User: Which surface does this antibody Fv cover on its target, an HTH arsR-type domain-containing protein from Actinomycetes?

Target: MAAAFKALSDPVRVRLLSLIASHPGGEAYVNTLSSAFDLTGPTISHHLRVLRNAGLIDCERRGTWVFYWVIPSALERLSAVLNVPAKTVP

Starting Fv: VH: QVQLQQSGPELVRPGVSVKISCKGSGYDFKYFLMHWVKQSHAESLEWIGVILPEIGDANYNQKFKDKATMTVDISSSTAYLELARLTSEDSAIYYCARELTRRFGFAYWGQGTLVTVSS VL: DIVMTQTPKFLLVSAGDKVTITCKASQSIEDYLTWYQQKPGQSPKLLIYYASTRNTGVPDRFTGSGYGTDFTFTISTVQAEDLAVYFCQQLKYDPVTFGGGTKVEIK

In silico complex, binder last:
Amino acid sequence: MAAAFKALSDPVRVRLLSLIASHPGGEAYVNTLSSAFDLTGPTISHHLRVLRNAGLIDCERRGTWVFYWVIPSALERLSAVLNVPAKTVP
Amino acid sequence: QVQLQQSGPELVRPGVSVKISCKGSGYDFKYFLMHWVKQSHAESLEWIGVILPEIGDANYNQKFKDKATMTVDISSSTAYLELARLTSEDSAIYYCARELTRRFGFAYWGQGTLVTVSS
Amino acid sequence: DIVMTQTPKFLLVSAGDKVTITCKASQSIEDYLTWYQQKPGQSPKLLIYYASTRNTGVPDRFTGSGYGTDFTFTISTVQAEDLAVYFCQQLKYDPVTFGGGTKVEIK
């Protein structure tokens, strides 16, 4: 769990996770993700590797294509940690 | 609602080419893989290949690499399968199909296009 | 190429019977196994993906199980409308390959 929050301490990685999660069909081709940033391909690949090593996303190669998706159970676990009843905190 | 509408049946002579179409509607065509499948008879389904419309790039089953060409036109949300140098072995029903999502299976199928090759 | 060996090729059963169809992959495909139903004159319909997950709207009588190389598809209480050819499909490796089909008829 701490590794997941550490992976999300970078604004690029938060945006990447959001883009992957919201992508039509639930899978994002890597070049689509890269084009959303003014960053180099190797830089984006590094961020994707950090997110994957933290268990937040996974990927699959289909021929020359690489697609990324969010691991649903990882989001469920993060949501459970952050769930605070509204009326308990003035 | 996702729909895949294929072009009508083709009756052709050996040696010519045919190009069949598959129009996708009810979803964002650009971002979903499109597959093509050949059915020679009731118990024979063969995968031809898959195309990624976003970039127009395709991965082919080696068996069909010299027979089939897959293309797309994103502006019309239409995928195409061209079959070259037809023989009687190419007579079949050809389907386009879209995955549910990544490798979950083909949730959406066109109605099929019958190609009949006769002398 | 991954060979999908589907058995049996043909079943003749009564309404209410249990139907069992198996697929064996020539190497492990983990759980990347899909089951289709194709009624006469229709396109295939996706019933089960990831070996055991029913697609939306698929009745509870259709179930799947397995992992690795050995997979089972079951219709717990077959109905007249289940007359079809059933196919398994592996999606782990290209080329994607299908089983040879099982024709189910209801007497």

Reply: It covers strands carrying Glu60, Arg62, Trp65, Phe67 and Trp69, loop residues including Pro24, Gly25, Glu27 and Tyr29, and Thr32 on a helix. Target residues take no prefix, while H: and L: mark the binder's heavy and light chains, each numbered sequentially. All structures and outcomes here come from computation, not experiment.

User: Take glutamine in place of H:Tyr31, lysine in place of H:Glu54 and alanine in place of H:Ile55. The originals touch His23 and Pro24, Thr32, and Tyr29, respectively.

Reply: This variant is computed to be unfavorable, with no reliable pose. Giving up an aromatic ring, a hydrogen-bond acceptor and hydrophobic bulk together may cost too much.

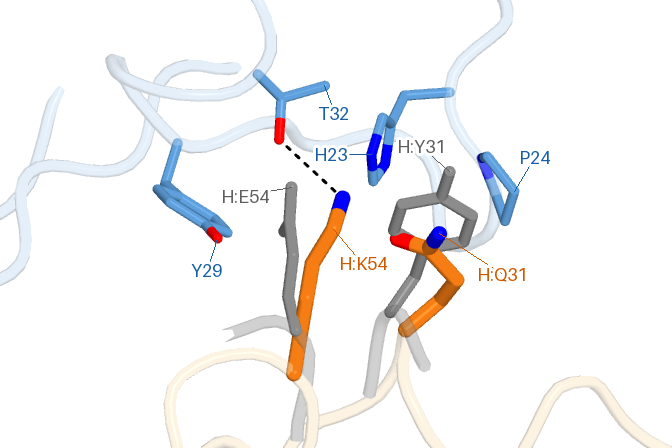
Glutamine at H:31 and lysine at H:54 near His23, Pro24 and Thr32, with old side chains gray, new ones orange and target residues blue. Throughout, dashed lines are the polar contacts of just the one model drawn; the description keeps to bonds found in a majority of the models.

User: What about glycine in place of H:Leu52, leucine in place of H:Asn59, tyrosine in place of H:Glu99 and asparagine in place of H:Arg102? H:Leu52 lies against Tyr29, Trp65 and Phe67, H:Asn59 and H:Glu99 bond to Arg62, and H:Arg102 meets Glu27 and Trp69.

Reply: The calculation strongly disfavors it and cannot place it confidently. Glycine would leave a gap among the aromatic rings, and tyrosine cannot form a salt bridge.

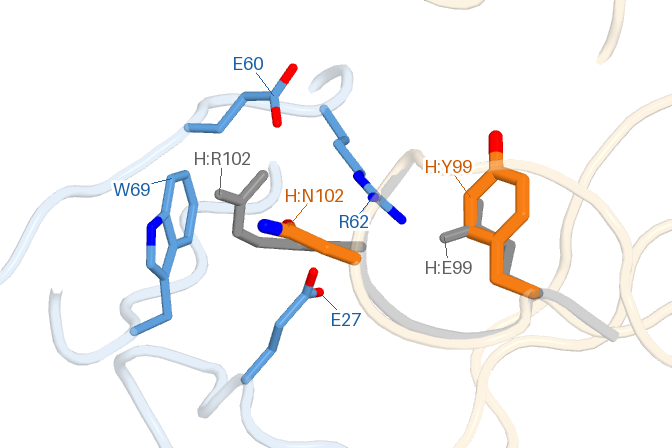
Asparagine at H:102 and tyrosine at H:99 near Glu27, Arg62 and Trp69, overlaid on the earlier pose.

User: And leucine in place of H:Phe32, glycine in place of H:Leu33, valine in place of H:Leu52 and tyrosine in place of H:Ile55? These cover Gly25, Arg62 and the aromatic patch of Tyr29, Trp65 and Phe67.

Reply: That is predicted to be very harmful, and the pose is uncertain. Shrinking both leucines plausibly leaves Trp65 poorly covered.

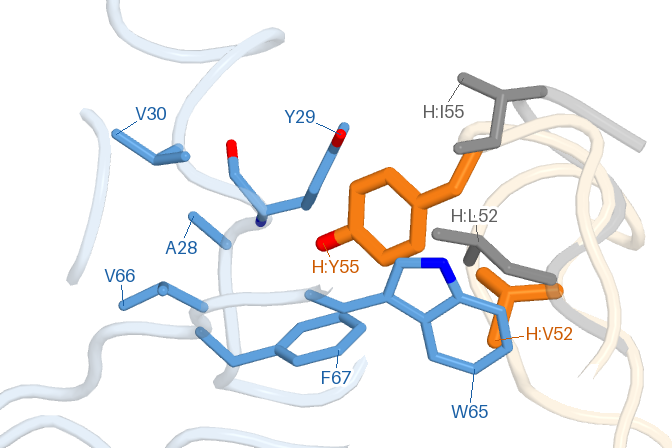
Tyrosine at H:55 and valine at H:52 near Tyr29, Trp65 and Phe67, overlaid on the earlier pose.

User: Suppose we put asparagine in place of H:Asp28, which grazes Pro24, lysine in place of H:Leu33, beside Arg62 and Trp65, and glycine in place of H:Asp57, which hydrogen-bonds to Trp65.

Reply: The combination is disfavored by the calculation, and no dependable pose emerges. Lysine might repel Arg62, while glycine has no side chain to bond with Trp65.

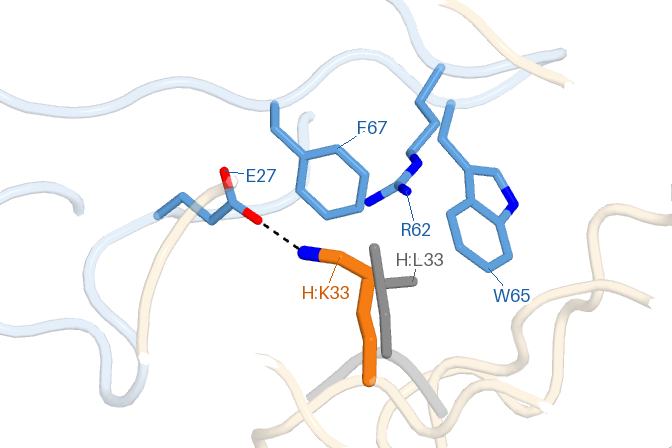
Lysine at H:33 near Glu27, Arg62, Trp65 and Phe67.

User: How about histidine in place of H:Tyr31, leucine in place of both H:Ile55 and H:Asp57, and glutamine in place of L:Tyr32? The heavy-chain residues touch His23, Pro24, Tyr29 and Trp65; L:Tyr32 has no stable contact.

Reply: These swaps are predicted to be harmful, leaving the placement in doubt. Again the hydrogen-bond partner for Trp65 goes, though no single swap can be blamed.

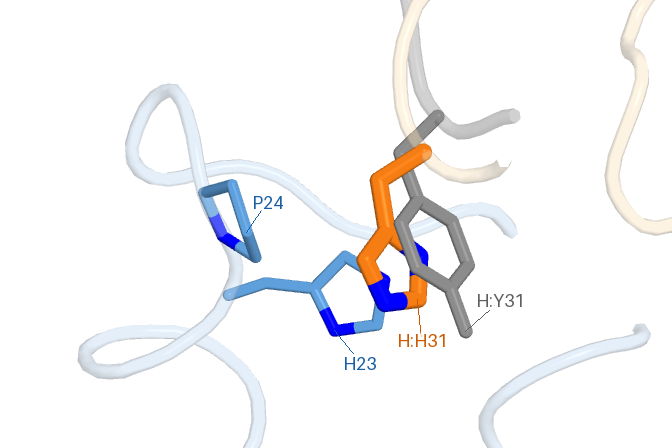
Histidine at H:31 near His23 and Pro24.

User: What does leucine in place of H:Ile55, against Tyr29, do alone?

Reply: It is predicted to be harmless. Leucine rests on Asn31 instead, and H:Glu54 gains packing with Thr32, perhaps an even trade. The starting design remains the current lead.

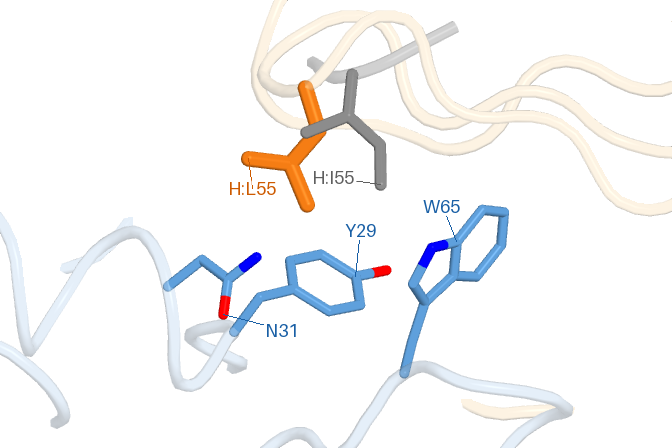
Leucine at H:55 near Tyr29, Asn31 and Trp65.

User: Consider glutamate in place of H:Leu52, in the aromatic patch, aspartate in place of H:Glu99, paired with Arg62, and valine in place of H:Arg102, on Glu27 and Trp69.

Reply: This is computed to be highly unfavorable, without a trustworthy pose. Burying a charge among aromatic rings is probably costly, and the shorter aspartate may not reach Arg62.

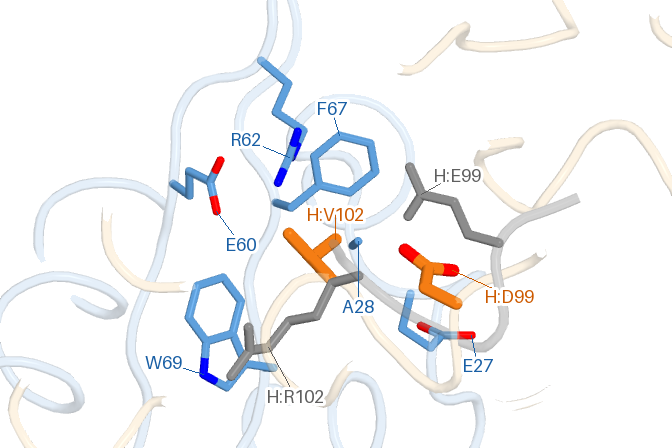
Valine at H:102 and aspartate at H:99 near Glu27, Arg62 and Trp69.

User: And just leucine in place of H:Arg102, which touches Trp69 and hydrogen-bonds to Glu27 through its backbone?

Reply: The calculation is indifferent, so the current lead stays. Leucine only brushes those residues and H:Leu33 leaves Arg62, but L:Asp94 gains a salt bridge to Arg62, possibly compensating. Arginine seems dispensable here.

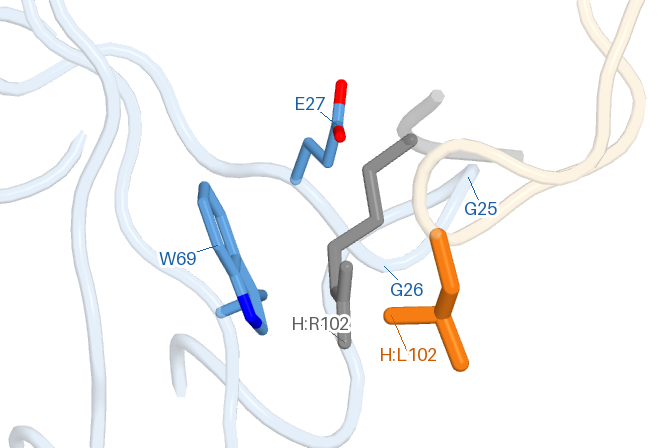
Leucine at H:102 near Glu27 and Trp69, with the old binder overlaid on the new pose.

User: Now leucine in place of both H:Tyr31 and L:Tyr32, phenylalanine in place of H:Leu52 and glutamine in place of H:Arg102. The heavy-chain originals meet His23, Pro24, the aromatic patch, Glu27 and Trp69.

Reply: The set is strongly disfavored by the calculation, and its pose is unresolved. Phenylalanine may be too bulky for the space leucine fills, although the other swaps could contribute.

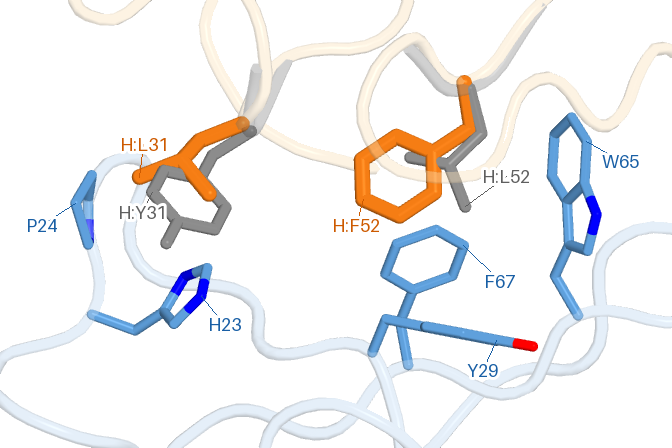
Phenylalanine at H:52 and leucine at H:31 near Pro24, Tyr29 and Trp65, overlaid on the earlier pose.

User: What of proline in place of H:Tyr31, alanine in place of H:Thr101, and asparagine in place of both H:Arg102 and H:Arg103? H:Tyr31 covers His23 and Pro24, H:Thr101 skims Gly25 and Glu27, H:Arg102 meets Glu27 and Trp69, and H:Arg103 pairs with Glu60.

Reply: They are predicted to be severely harmful, with no convincing pose. Losing both the tyrosine ring and the charge facing Glu60 could explain it.

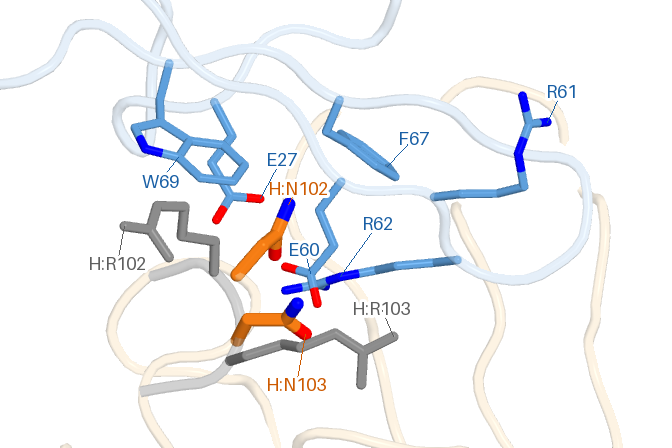
Asparagines at H:102 and H:103 near Glu27, Glu60 and Trp69, overlaid on the earlier pose.

User: How does proline in place of H:Thr101 fare, given threonine's faint contact with Gly25 and Glu27?

Reply: It is computed to be favorable and becomes the current lead. Proline sits firmly against both, and its ring may stiffen CDR-H3. H:Leu33 shifts from Arg62 to Phe67, while the H:Glu99 salt bridge and the packing of H:Arg102 on Glu27 drop out.

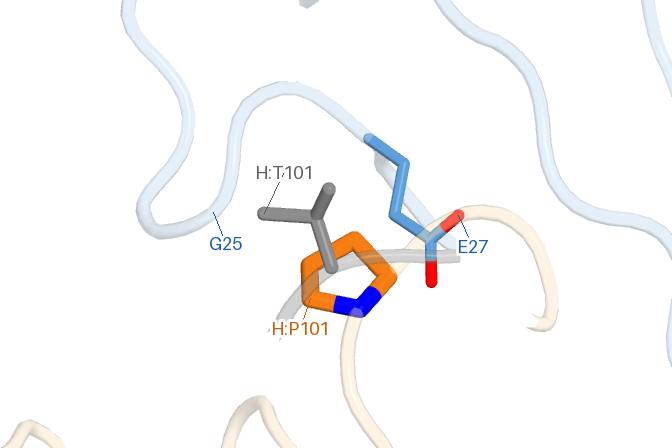
Proline at H:101 near Gly25 and Glu27.

User: Onto that, add alanine in place of H:Asp28, glycine in place of H:Ala107 and phenylalanine in place of L:Asp94. The aspartates graze Pro24 and Gly63, respectively; H:Ala107 has no regular contact.

Reply: The calculation favors this variant, making it the current lead. H:Ala28 settles against Pro24 and L:Phe94 against Arg62 and Gly63, while H:Gly107 makes no contact and H:Asn59 loosens from Trp65. Added nonpolar packing probably helps, but the credit cannot be divided.

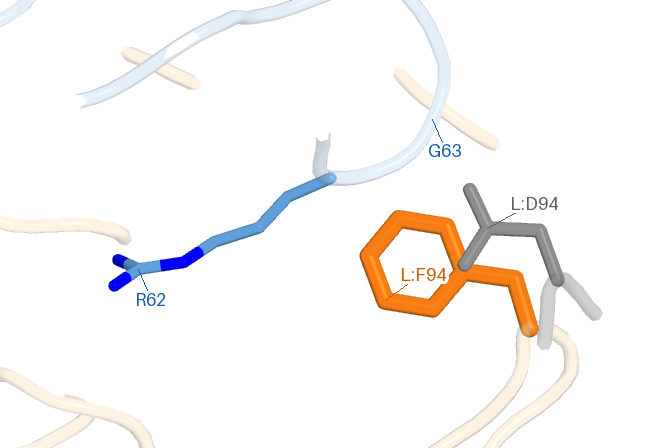
Phenylalanine at L:94 near Arg62 and Gly63.

User: Then arginine in place of H:Phe32, leucine in place of H:Asn59, serine in place of H:Arg102 and threonine in place of L:Phe94? The phenylalanines cover Pro24, Gly25, Arg62 and Gly63, H:Asn59 skims Gly63 through Trp65, and H:Arg102 meets Glu27 and Trp69.

Reply: This variant is computed to be very unfavorable and has no secure placement. Removing both rings likely strips packing from two target loops.

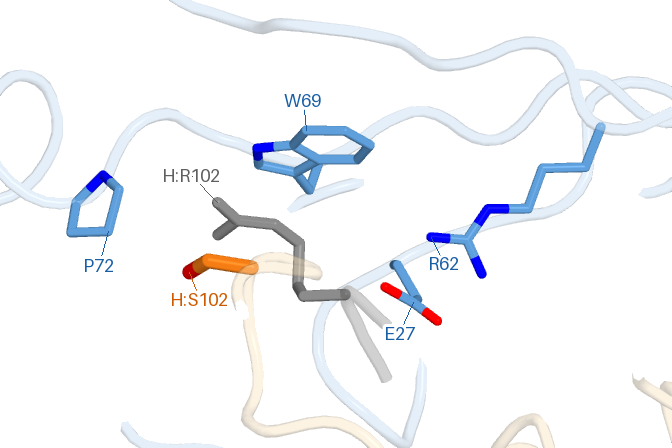
Serine at H:102 near Glu27, Arg62 and Trp69.

User: What about valine in place of H:Leu33, glutamine in place of H:Leu52 and phenylalanine in place of H:Asp57? All three originals touch Trp65.

Reply: The swaps are heavily disfavored by the calculation, with the pose unsettled. Trp65 presumably loses both its close hydrophobic cover and its hydrogen bond.

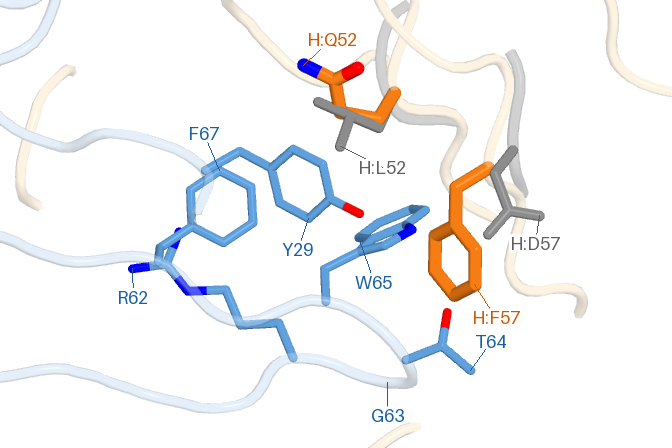
Phenylalanine at H:57 and glutamine at H:52 near Tyr29, Trp65 and Phe67, overlaid on the earlier pose.

User: Take arginine in place of H:Phe104, valine in place of L:Ile29 and histidine in place of L:Asn55. None consistently touches the target.

Reply: They are predicted to be harmless, and the current lead is unchanged. The new residues also stay clear of the target, which may be why little changes, although H:Leu33 loses Phe67.

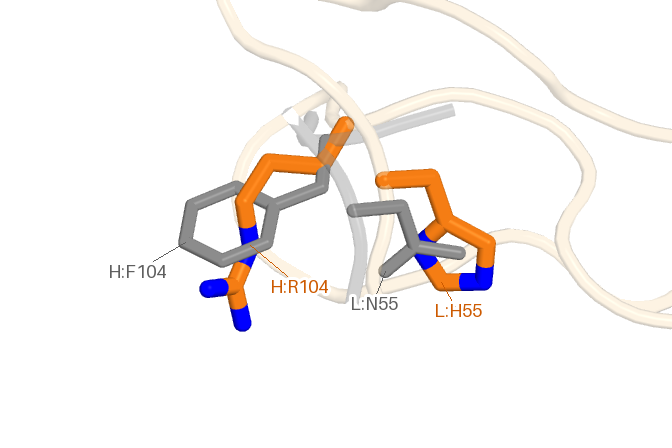
Arginine at H:104 and histidine at L:55, with no target residue close enough to draw.

User: And aspartate in place of L:Tyr93, also without a steady contact?

Reply: It is computed to be neutral and is not kept. Aspartate likewise finds no partner on the target.

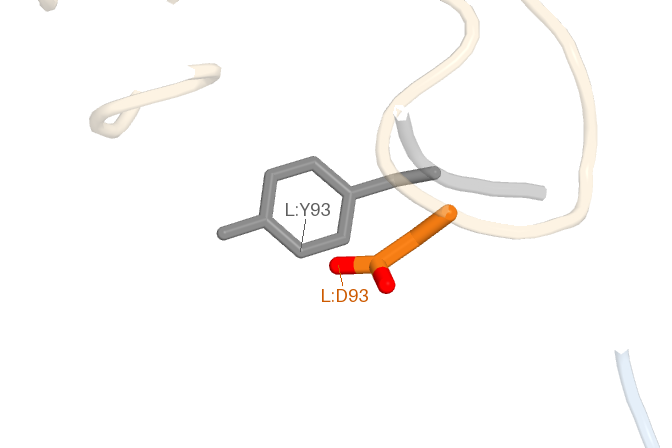
Aspartate at L:93, with no target residue within drawing range.

User: Consider tyrosine in place of both H:Phe32 and H:Arg103, with alanine in place of L:Tyr32. H:Phe32 covers Pro24 and Gly25, H:Arg103 pairs with Glu60 beside Arg62, and L:Tyr32 brushes Glu60.

Reply: This is predicted to be harmful. H:Tyr32 and H:Asn59 gain hydrogen bonds to the backbones of Gly25 and Thr64, but H:Tyr32 and H:Ala28 leave Pro24, and L:Ala32 makes no contact. H:Tyr103 still lies against Glu60 and Arg62, without the salt bridge. The losses apparently outweigh the new bonds.

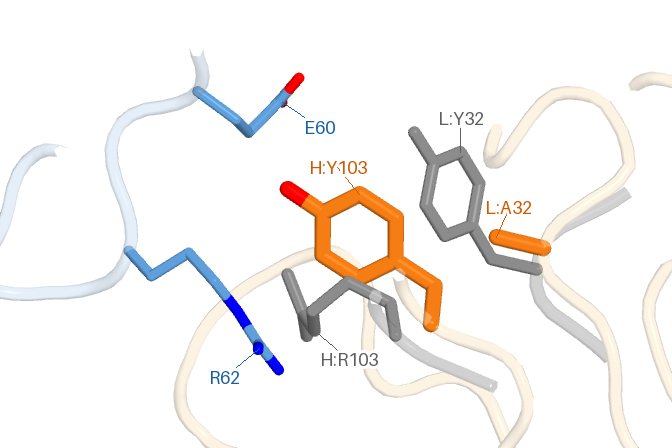
Tyrosine at H:103 and alanine at L:32 near Glu60 and Arg62.

User: What about serine in place of H:Gly56, arginine in place of H:Phe104, asparagine in place of L:Asp31 and aspartate in place of L:Tyr93? None has a lasting target contact.

Reply: Together they are favored by the calculation and join the current lead. The new residues make no steady contacts either, so contacts don't explain the gain.

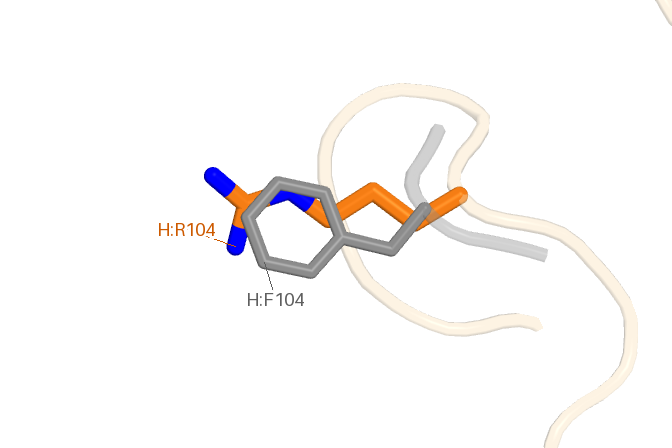
Arginine at H:104, with no target residue near enough to show.

User: Which design comes out best overall?

Reply: That one, with a confidently modelled interface and predicted binding far better than the starting design's. It carries H:Ala28, H:Ser56, H:Pro101, H:Arg104, H:Gly107, L:Asn31, L:Asp93 and L:Phe94.

Final Fv: VH: QVQLQQSGPELVRPGVSVKISCKGSGYAFKYFLMHWVKQSHAESLEWIGVILPEISDANYNQKFKDKATMTVDISSSTAYLELARLTSEDSAIYYCARELPRRRGFGYWGQGTLVTVSS VL: DIVMTQTPKFLLVSAGDKVTITCKASQSIENYLTWYQQKPGQSPKLLIYYASTRNTGVPDRFTGSGYGTDFTFTISTVQAEDLAVYFCQQLKDFPVTFGGGTKVEIK

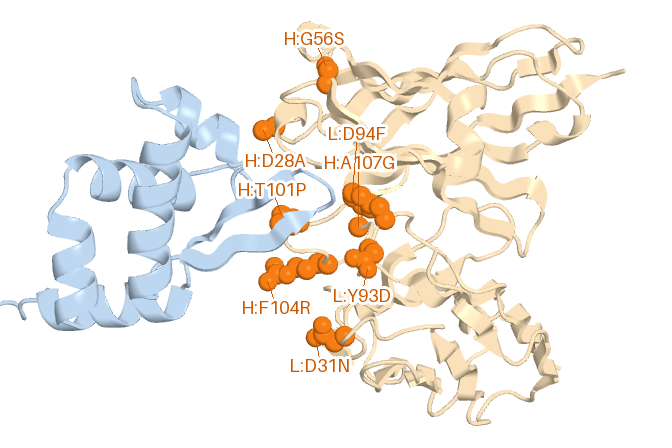
The final complex, with the target pale blue, the binder pale orange and changed side chains as orange spheres.

User: So what does this target want from a binder?

Reply: The predictions favor aliphatic side chains on the Tyr29, Trp65 and Phe67 patch, from H:Leu33, H:Val50, H:Leu52 and H:Ile55, with H:Asp57 hydrogen-bonding to Trp65 and H:Glu54 to Thr32. Along the loop from His23 to Glu27 they favor close packing by H:Ala28, H:Tyr31, H:Phe32 and H:Pro101, the only swap that helps when tested alone.

Glu60 and Arg62 suit opposite charges: H:Arg103 and H:Glu99, whose salt bridge is present again in the final model. L:Phe94 adds a ring against Arg62. Leucine is tolerated at H:55 and H:102, at least in the starting design.

The predictions argue against shrinking, enlarging or adding polarity to the leucines around Trp65, and against removing its hydrogen bond, the salt bridges or the rings over Pro24. Those warnings come from combined swaps, mostly with uncertain poses, so each position's share remains an inference.